The target is a TfoX/Sxy family protein from Pleionea, possibly a single domain of it, and its partner here is a 77-residue minibinder.

Target sequence: MTKTSTMAPIESLRNLGPKSAQWLAAIDVYTYDDLQKLGPVTAYRLLQSAGYKVSLSLLYAMYGALEDLVWNQLPQTTKDDLIAALNDQPSPFA

Starting binder sequence: SVEDVLLELREILMVDKPGAHIEVRVENGEYYVRINNGEWIKITEEQLRRIVEFLRNYYEKLPARFIVRRVLEIIAQ

Modelled complex:
Amino acid sequence: MTKTSTMAPIESLRNLGPKSAQWLAAIDVYTYDDLQKLGPVTAYRLLQSAGYKVSLSLLYAMYGALEDLVWNQLPQTTKDDLIAALNDQPSPFA
Amino acid sequence: SVEDVLLELREILMVDKPGAHIEVRVENGEYYVRINNGEWIKITEEQLRRIVEFLRNYYEKLPARFIVRRVLEIIAQ
Repeated sequence: MTKTSTMAPIESLRNLGPKSAQWLAAIDVYTYDDLQKLGPVTAYRLLQSAGYKVSLSLLYAMYGALEDLVWNQLPQTTKDDLIAALNDQPSPFA
Repeated sequence: SVEDVLLELREILMVDKPGAHIEVRVENGEYYVRINNGEWIKITEEQLRRIVEFLRNYYEKLPARFIVRRVLEIIAQ
């Protein structure tokens, strides 16, 4: 049992809590599976488009939630890759 | 617990605050903080708890320069 349930609610995921769950619900993301289908970069951009002032800390947290990695222990190379992916994907609604 | 404190910190920091970018790492049971891409500074668990307590109350209320000043004061204690 090394993997988080695909139906696990957002607030139960590593790195994420009630505030994260509230924001993600605004873009119809309620579970691990919902977040996984979008990916952390798309979720970040949708939150921005919904009017949230989203930090890179949340981008890292969402990645870690899907990969079962602690947000404050991500390798710098992983963070750099996420930022590069973010820069390659403008907001889908802007 | 320290895990709860770190989760609360992560939830506070999800709101972007330009000029007060605060990062935390935990390595080998030790805590480090960095402000605005500055130097990593080792802190104690008590200093971490005080930083989170301050940010809980003021992160969204105060201009970034006051956030940075107070966090640096806590680190120095």

The site on the target takes in the stretch from Arg14 to Trp23, the region from Lys53 to Ala61, and a loop carrying Trp71 and Asn72 that leads toward Lys79. The binder meets it mainly with its first helix, the following loop and its first strand. All structures and outcomes here are computed, and none has been tested by experiment. Each design is made from the running best, initially the starting binder.

The first design changes glutamate 11 to threonine, in the binder's first helix, and is predicted to perform worse than the running best. Glu11 hydrogen-bonds to the target's backbone at Gly17, Lys19 and Ser20, and also to the Ser20 side chain. Threonine, shorter and uncharged, probably cannot reach this cluster, and the variant has no reliable pose.

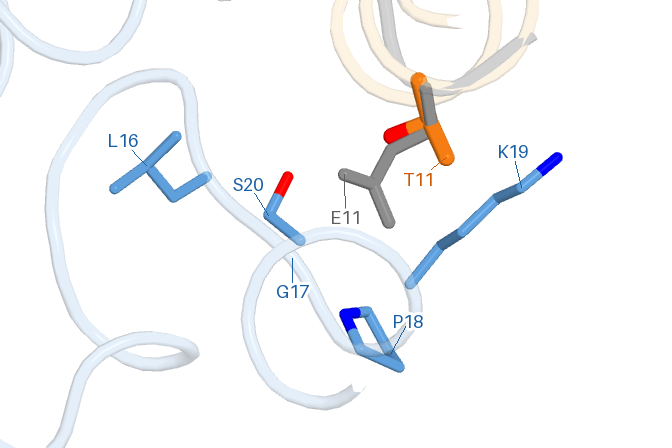
Glutamate 11 to threonine, laid onto the earlier pose, with the old side chain gray, the new one orange and target residues Leu16 to Ser20 blue. In every panel, a dashed line is a polar contact in that particular model; some don't hold up in repeat predictions, and the text doesn't count them.

With arginine 25 to lysine, in the first strand, the binder is also expected to do worse. Arg25 hydrogen-bonds to the backbone of target Leu74 but lies near the like charge of Lys79. Lysine keeps that charge while offering fewer hydrogen-bonding options, which may be why no dependable pose emerges.

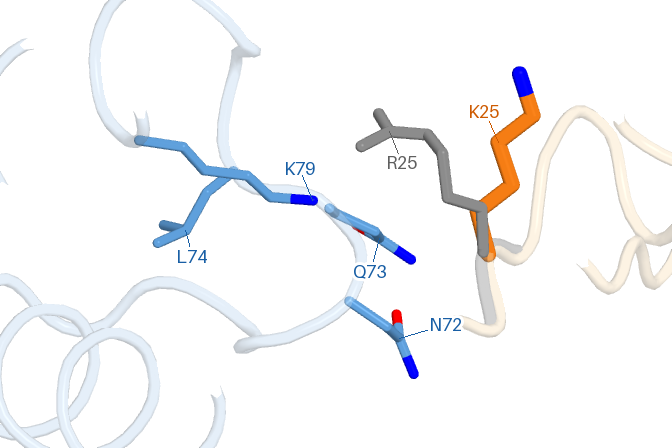
Arginine 25 to lysine, with target Asn72, Gln73, Leu74 and Lys79.

Changing aspartate 16 to glutamate, in the loop after the first helix, leaves predicted recognition about equal to that of the running best. Both residues form a backbone-to-backbone hydrogen bond with target Lys53 and rest against Ser55. Glutamate adds some packing on Lys53, to no evident benefit, so the running best stands.

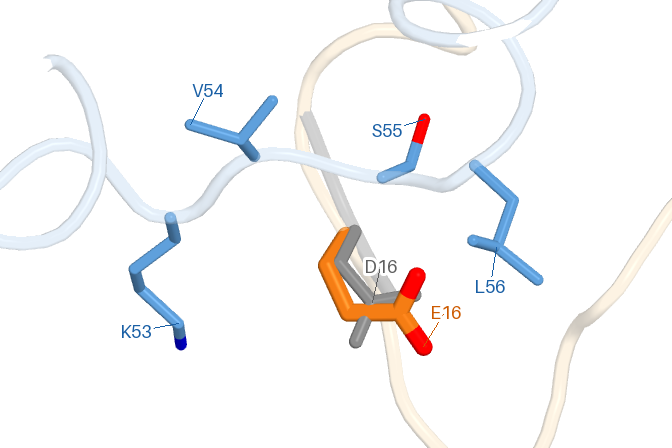
Aspartate 16 to glutamate, with target Lys53 to Leu56.

Next door, valine 15 to tyrosine yields a severely compromised binder in the prediction. Val15 sits against target Trp23, whereas the variant cannot be placed with confidence. A large aromatic ring may not fit where the compact valine does.

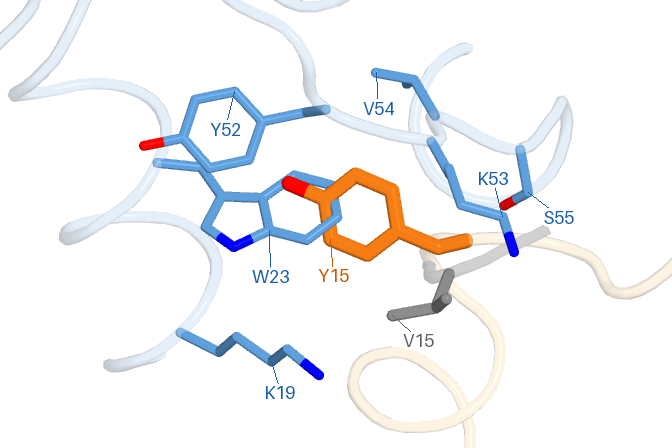
Valine 15 to tyrosine, laid onto the earlier pose, with target Lys19, Trp23 and Tyr52 to Ser55.

The next design combines arginine 10 to methionine with aspartate 16 to glutamate, and is predicted to perform far better. In the first helix, Arg10 hydrogen-bonds to target Asn15 and Ser20 while lying against Ala61 and Trp71. Met10 gives up those bonds and nestles among target Leu16, Leu58, Ala61 and Trp71. The binder's Glu16 keeps the aspartate's contacts, and its Glu11 gains a backbone hydrogen bond to target Lys19.

Since Glu16 alone made little difference, methionine is the likely cause: a flexible, nonpolar chain should suit this hydrophobic pocket better than a charge does. Both substitutions carry forward.

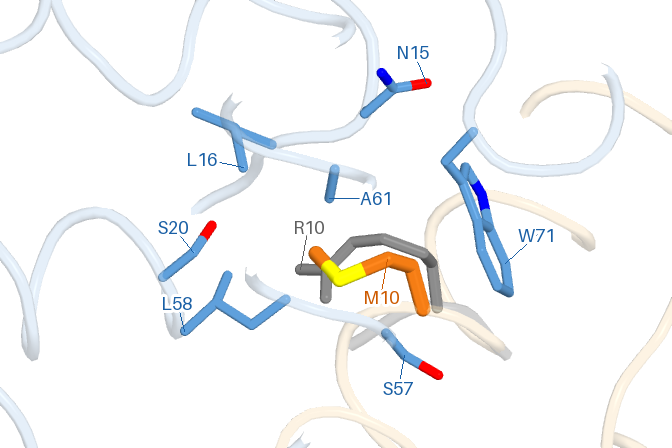
Arginine 10 to methionine, with target Asn15, Leu16, Ser20, Leu58, Ala61 and Trp71.

A form with glutamate 16 to tyrosine and glutamate 60 to tyrosine is modelled on a par with the running best. Tyr16 retains the backbone bond to target Lys53 and packs against Lys53 and Ser55. In the second helix, Tyr60 forfeits a salt bridge to target Lys19, while the binder's Leu6 picks up contacts with target Trp71 and Asn72. Either the salt bridge matters little or the gains offset it. Neither substitution is kept.

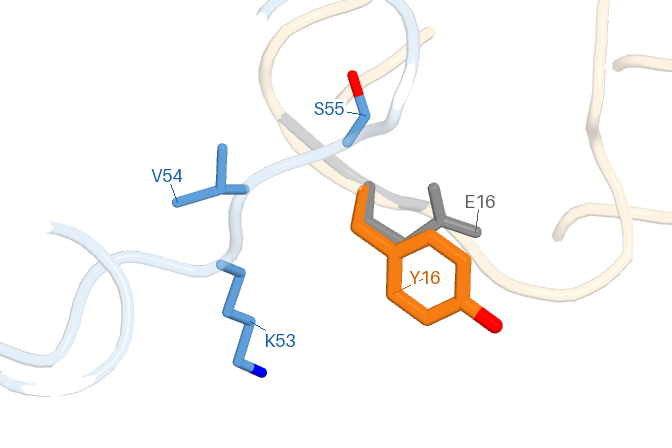
Glutamate 16 to tyrosine, with target Lys53, Val54 and Ser55.

With leucine 72 to arginine, in the binder's third helix, predicted recognition improves. Neither side chain makes steady contact with the target, so the interface does not explain the gain. Arg72 joins the running best.

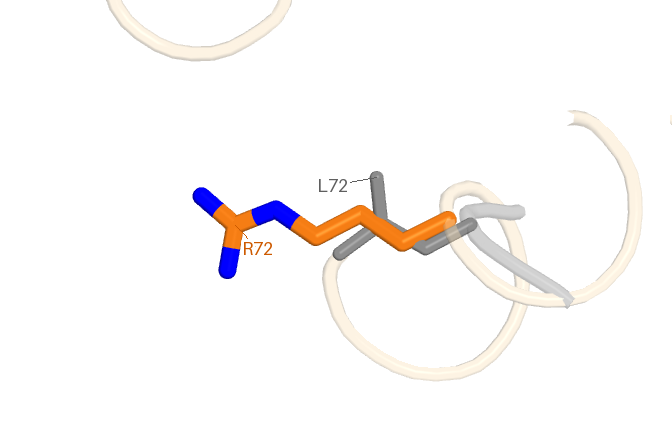
Leucine 72 to arginine, with no target residue near enough to draw.

Pairing glutamate 11 to alanine with leucine 13 to methionine gives a much poorer predicted binder, with no reliable pose. Alanine cannot make the side-chain hydrogen bonds of Glu11, while Leu13, also in the first helix, bonds to target Ser55 through its backbone, which methionine could in principle preserve. Together with the threonine result, this points toward position 11, though the effects are not separated.

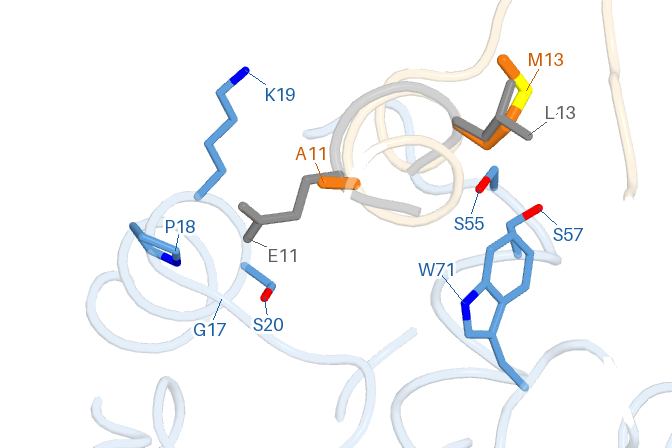
Glutamate 11 to alanine and leucine 13 to methionine, laid onto the earlier pose, with target Gly17 to Ser20, Ser55, Ser57 and Trp71.

The variant with methionine 14 to tyrosine and arginine 25 to valine is predicted to perform far worse. At the end of the first helix, Met14 fits among target Lys19, Ser20, Trp23 and Leu58, and its backbone bonds to Ser55. A rigid ring may crowd that space, and valine cannot replace the arginine's bond to target Leu74. Either could account for the uncertain placement of this variant.

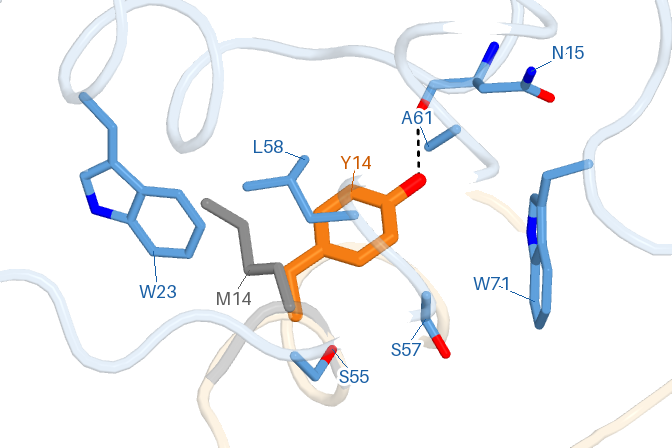
Methionine 14 to tyrosine, with nearby target residues including Trp23, Ser55 and Leu58.

Leucine 7 to tryptophan, made together with arginine 25 to glutamine, is expected to do worse than the running best. In the first helix, Leu7 lies against target Asn15 and Leu16, whereas Trp7 packs on Gly17 and Pro18 and bonds to the Leu16 backbone. Gln25 bonds to target Lys79 and the backbone of Asn72 and Leu74. However, the binder's Glu11 loses its bond to the target's Ser20 backbone, and its Val24 loses one to Asn72. New contacts apparently come at the expense of established ones.

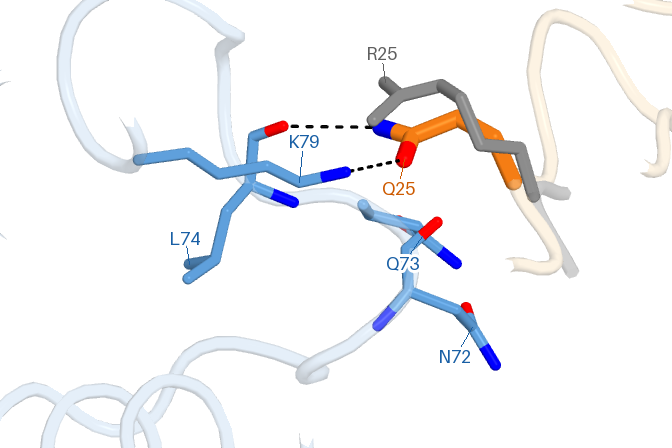
Arginine 25 to glutamine, with target Asn72, Gln73, Leu74 and Lys79.

Changing asparagine 57 to glutamate, in the binder's second helix, improves predicted recognition. Neither residue steadily touches the target. The binder's Leu6 gains a backbone hydrogen bond to target Trp71, but any link to the substitution is indirect. Glu57 carries forward.

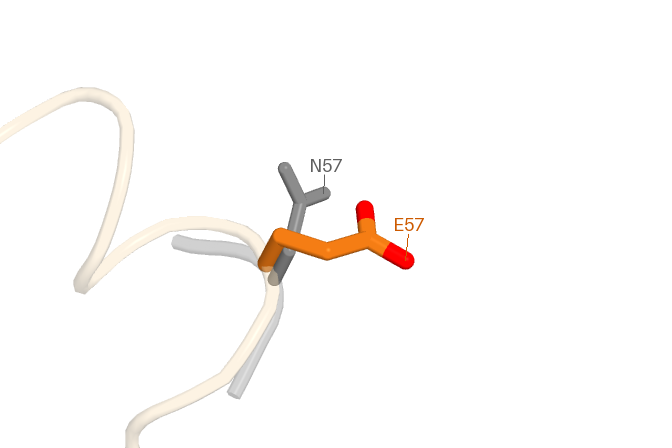
Asparagine 57 to glutamate, with no target residue within drawing range.

With leucine 9 to tryptophan in the first helix and valine 24 to leucine in the first strand, the model gives a badly compromised binder. Trp9 still packs against target Trp71, but Leu24 only grazes Asn72, where valine made a backbone bond. The binder's Leu6 also loses its hold on Trp71 and Asn72, and Arg25 its bond to Leu74. The added bulk plausibly pushes this target loop away.

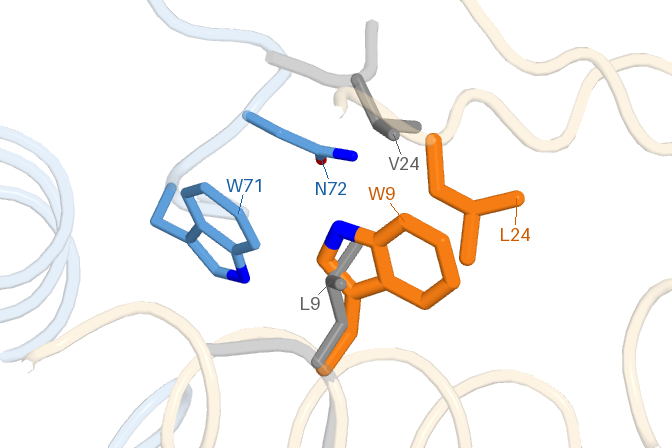
Valine 24 to leucine and leucine 9 to tryptophan, with target Trp71 and Asn72.

A variant carrying leucine 7 to glutamate and methionine 10 to phenylalanine is predicted to perform far worse, and has no trustworthy pose. Glutamate puts a charge where leucine packed on target Asn15 and Leu16. Phenylalanine is hydrophobic but may be too broad and stiff for the methionine's pocket. Either or both could be responsible.

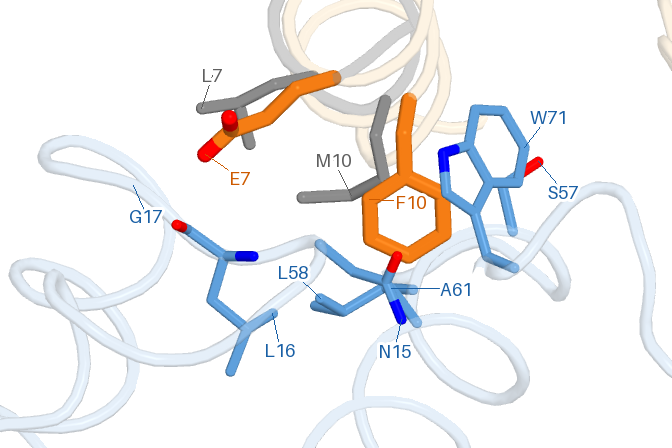
Methionine 10 to phenylalanine and leucine 7 to glutamate, laid onto the earlier pose, with target Asn15 to Gly17, Leu58, Ala61 and Trp71.

Arginine 25 to glutamine returns, now with phenylalanine 66 to glutamate in the third helix, and this form is predicted to perform better. Gln25 keeps the bond to the target's Leu74 backbone, adds one to the Asn72 backbone, and replaces the like-charge encounter with Lys79 by a hydrogen bond. Position 66 makes no steady target contact with either residue.

Glutamine offers the visible explanation, but Glu66 may contribute too. The result also suggests that Trp7 was the liability in the earlier glutamine design. Both substitutions enter the running best.

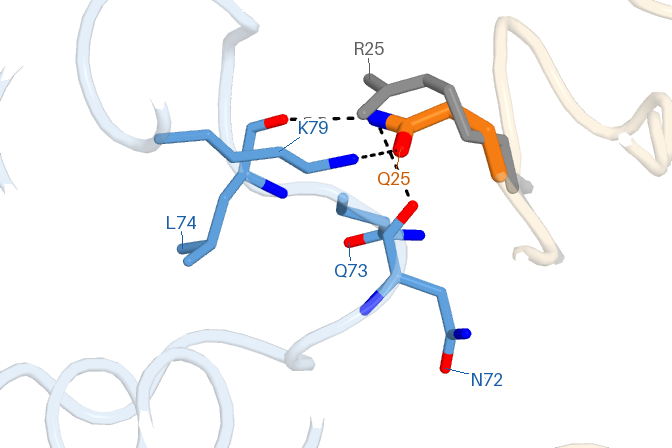
Arginine 25 to glutamine, beside target Asn72 to Leu74 and Lys79.

With leucine 9 to phenylalanine and glutamine 25 to methionine, predicted recognition is far poorer. Phe9 loses steady contact with target Trp71, and Met25, lacking the amide's hydrogen bonds, merely brushes Asn72. The binder's Val24 now packs against Trp71, but its Leu6 lets go of Trp71 and Asn72. Both substitutions may loosen the grip on this loop.

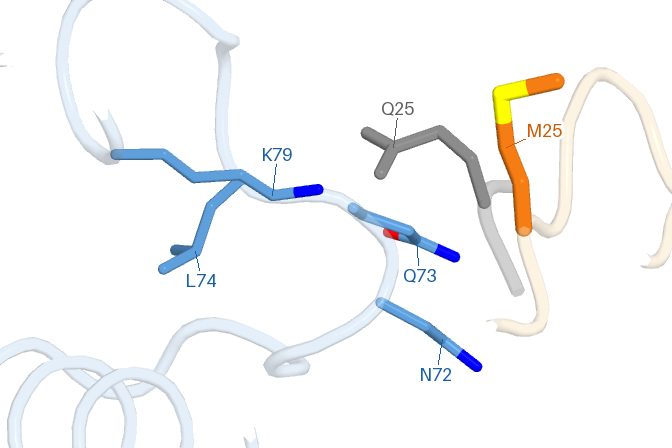
Glutamine 25 to methionine, with target Asn72, Gln73, Leu74 and Lys79.

Glutamine 25 to glutamate gives a binder computed to be about equivalent to the running best. Glu25 forms a salt bridge with target Lys79 but gives up the bonds to the Asn72 and Leu74 backbone. The trade seems even, and glutamine stays.

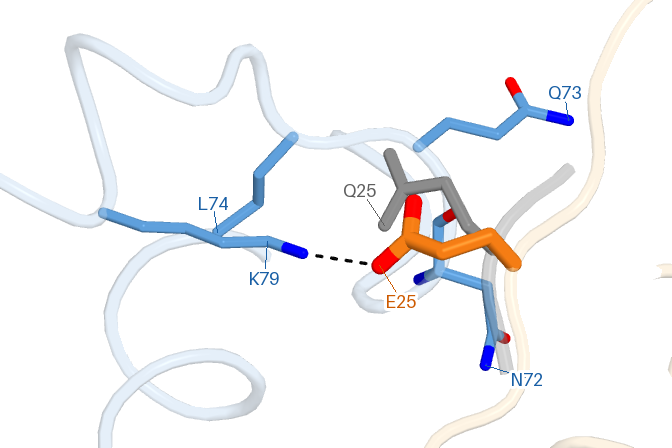
Glutamine 25 to glutamate, with target Asn72, Gln73, Leu74 and Lys79.

The variant combining methionine 10 to phenylalanine with glutamate 16 to leucine is predicted to perform far worse, with no dependable pose. Position 16 bonds to target Lys53 through its backbone and has accepted several side chains, whereas Phe10 has now appeared in both this and another steep decline. A poor fit of the ring among target Leu16, Leu58, Ala61 and Trp71 is the likelier cause, though neither substitution is tested alone.

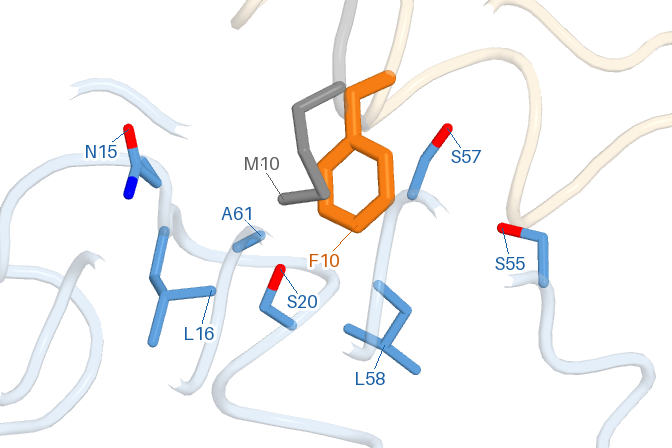
Methionine 10 to phenylalanine, with target Asn15, Leu16, Ser20, Leu58 and Ala61.

With leucine 7 to glycine and leucine 13 to arginine, the binder is expected to do far worse, and its placement is again uncertain. Glycine removes the packing on target Asn15 and Leu16 and tends to destabilize helices. Arginine brings a long, charged chain to a position whose backbone bonds to target Ser55. Their shares cannot be told apart.

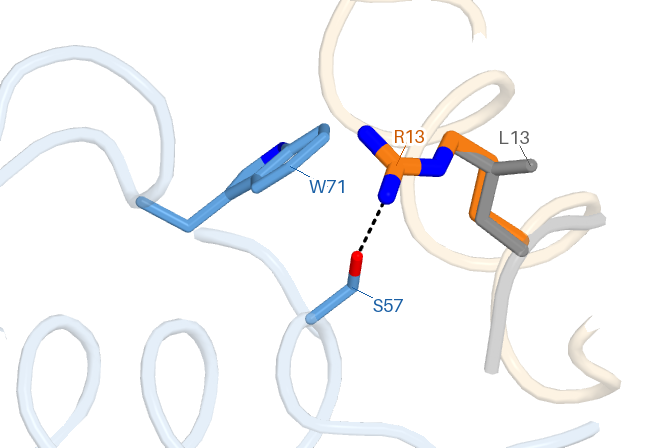
Leucine 13 to arginine, with target Ser57 and Trp71.

The best design overall carries arginine 10 to methionine, aspartate 16 to glutamate, arginine 25 to glutamine, asparagine 57 to glutamate, phenylalanine 66 to glutamate and leucine 72 to arginine. It is predicted to bind far better than the start, with a confidently modelled interface.

Final binder sequence: SVEDVLLELMEILMVEKPGAHIEVQVENGEYYVRINNGEWIKITEEQLRRIVEFLREYYEKLPAREIVRRVREIIAQ

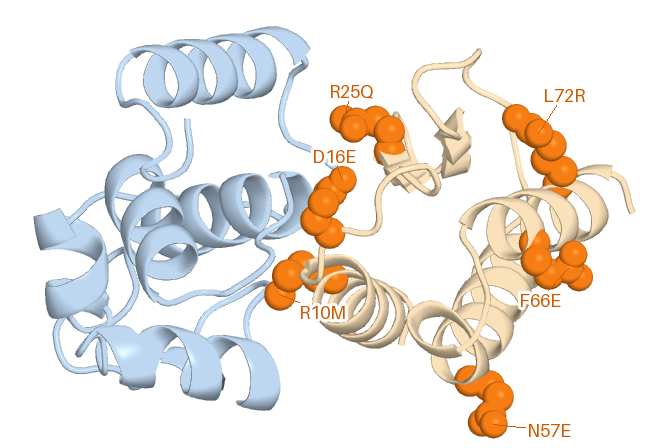
The final complex, with the target pale blue, the binder pale orange and the side chains that differ from the start as orange spheres.

The predictions favor a binder whose first helix carries the interface with flexible, moderately sized hydrophobic side chains. Met10 fills the pocket of target Leu16, Leu58, Ala61 and Trp71, Met14 and the adjoining Val15 lie against Trp23, and leucines at 7 and 9 pack on either side. They also favor keeping Glu11 for its hydrogen bonds to target Gly17, Lys19 and Ser20, along with Leu13 and Val24, whose backbones bond to Ser55 and Asn72.

At binder position 25, the preference appears to be glutamine or glutamate facing target Lys79, rather than a positive or nonpolar residue. Position 16 is more permissive, and charged residues at 57, 66 and 72 feature in improved designs without steadily touching the target. The predictions argue against shortening Glu11 and against aromatic rings at binder positions 7, 9, 10, 14 and 15, although only at 15 was a ring tested on its own.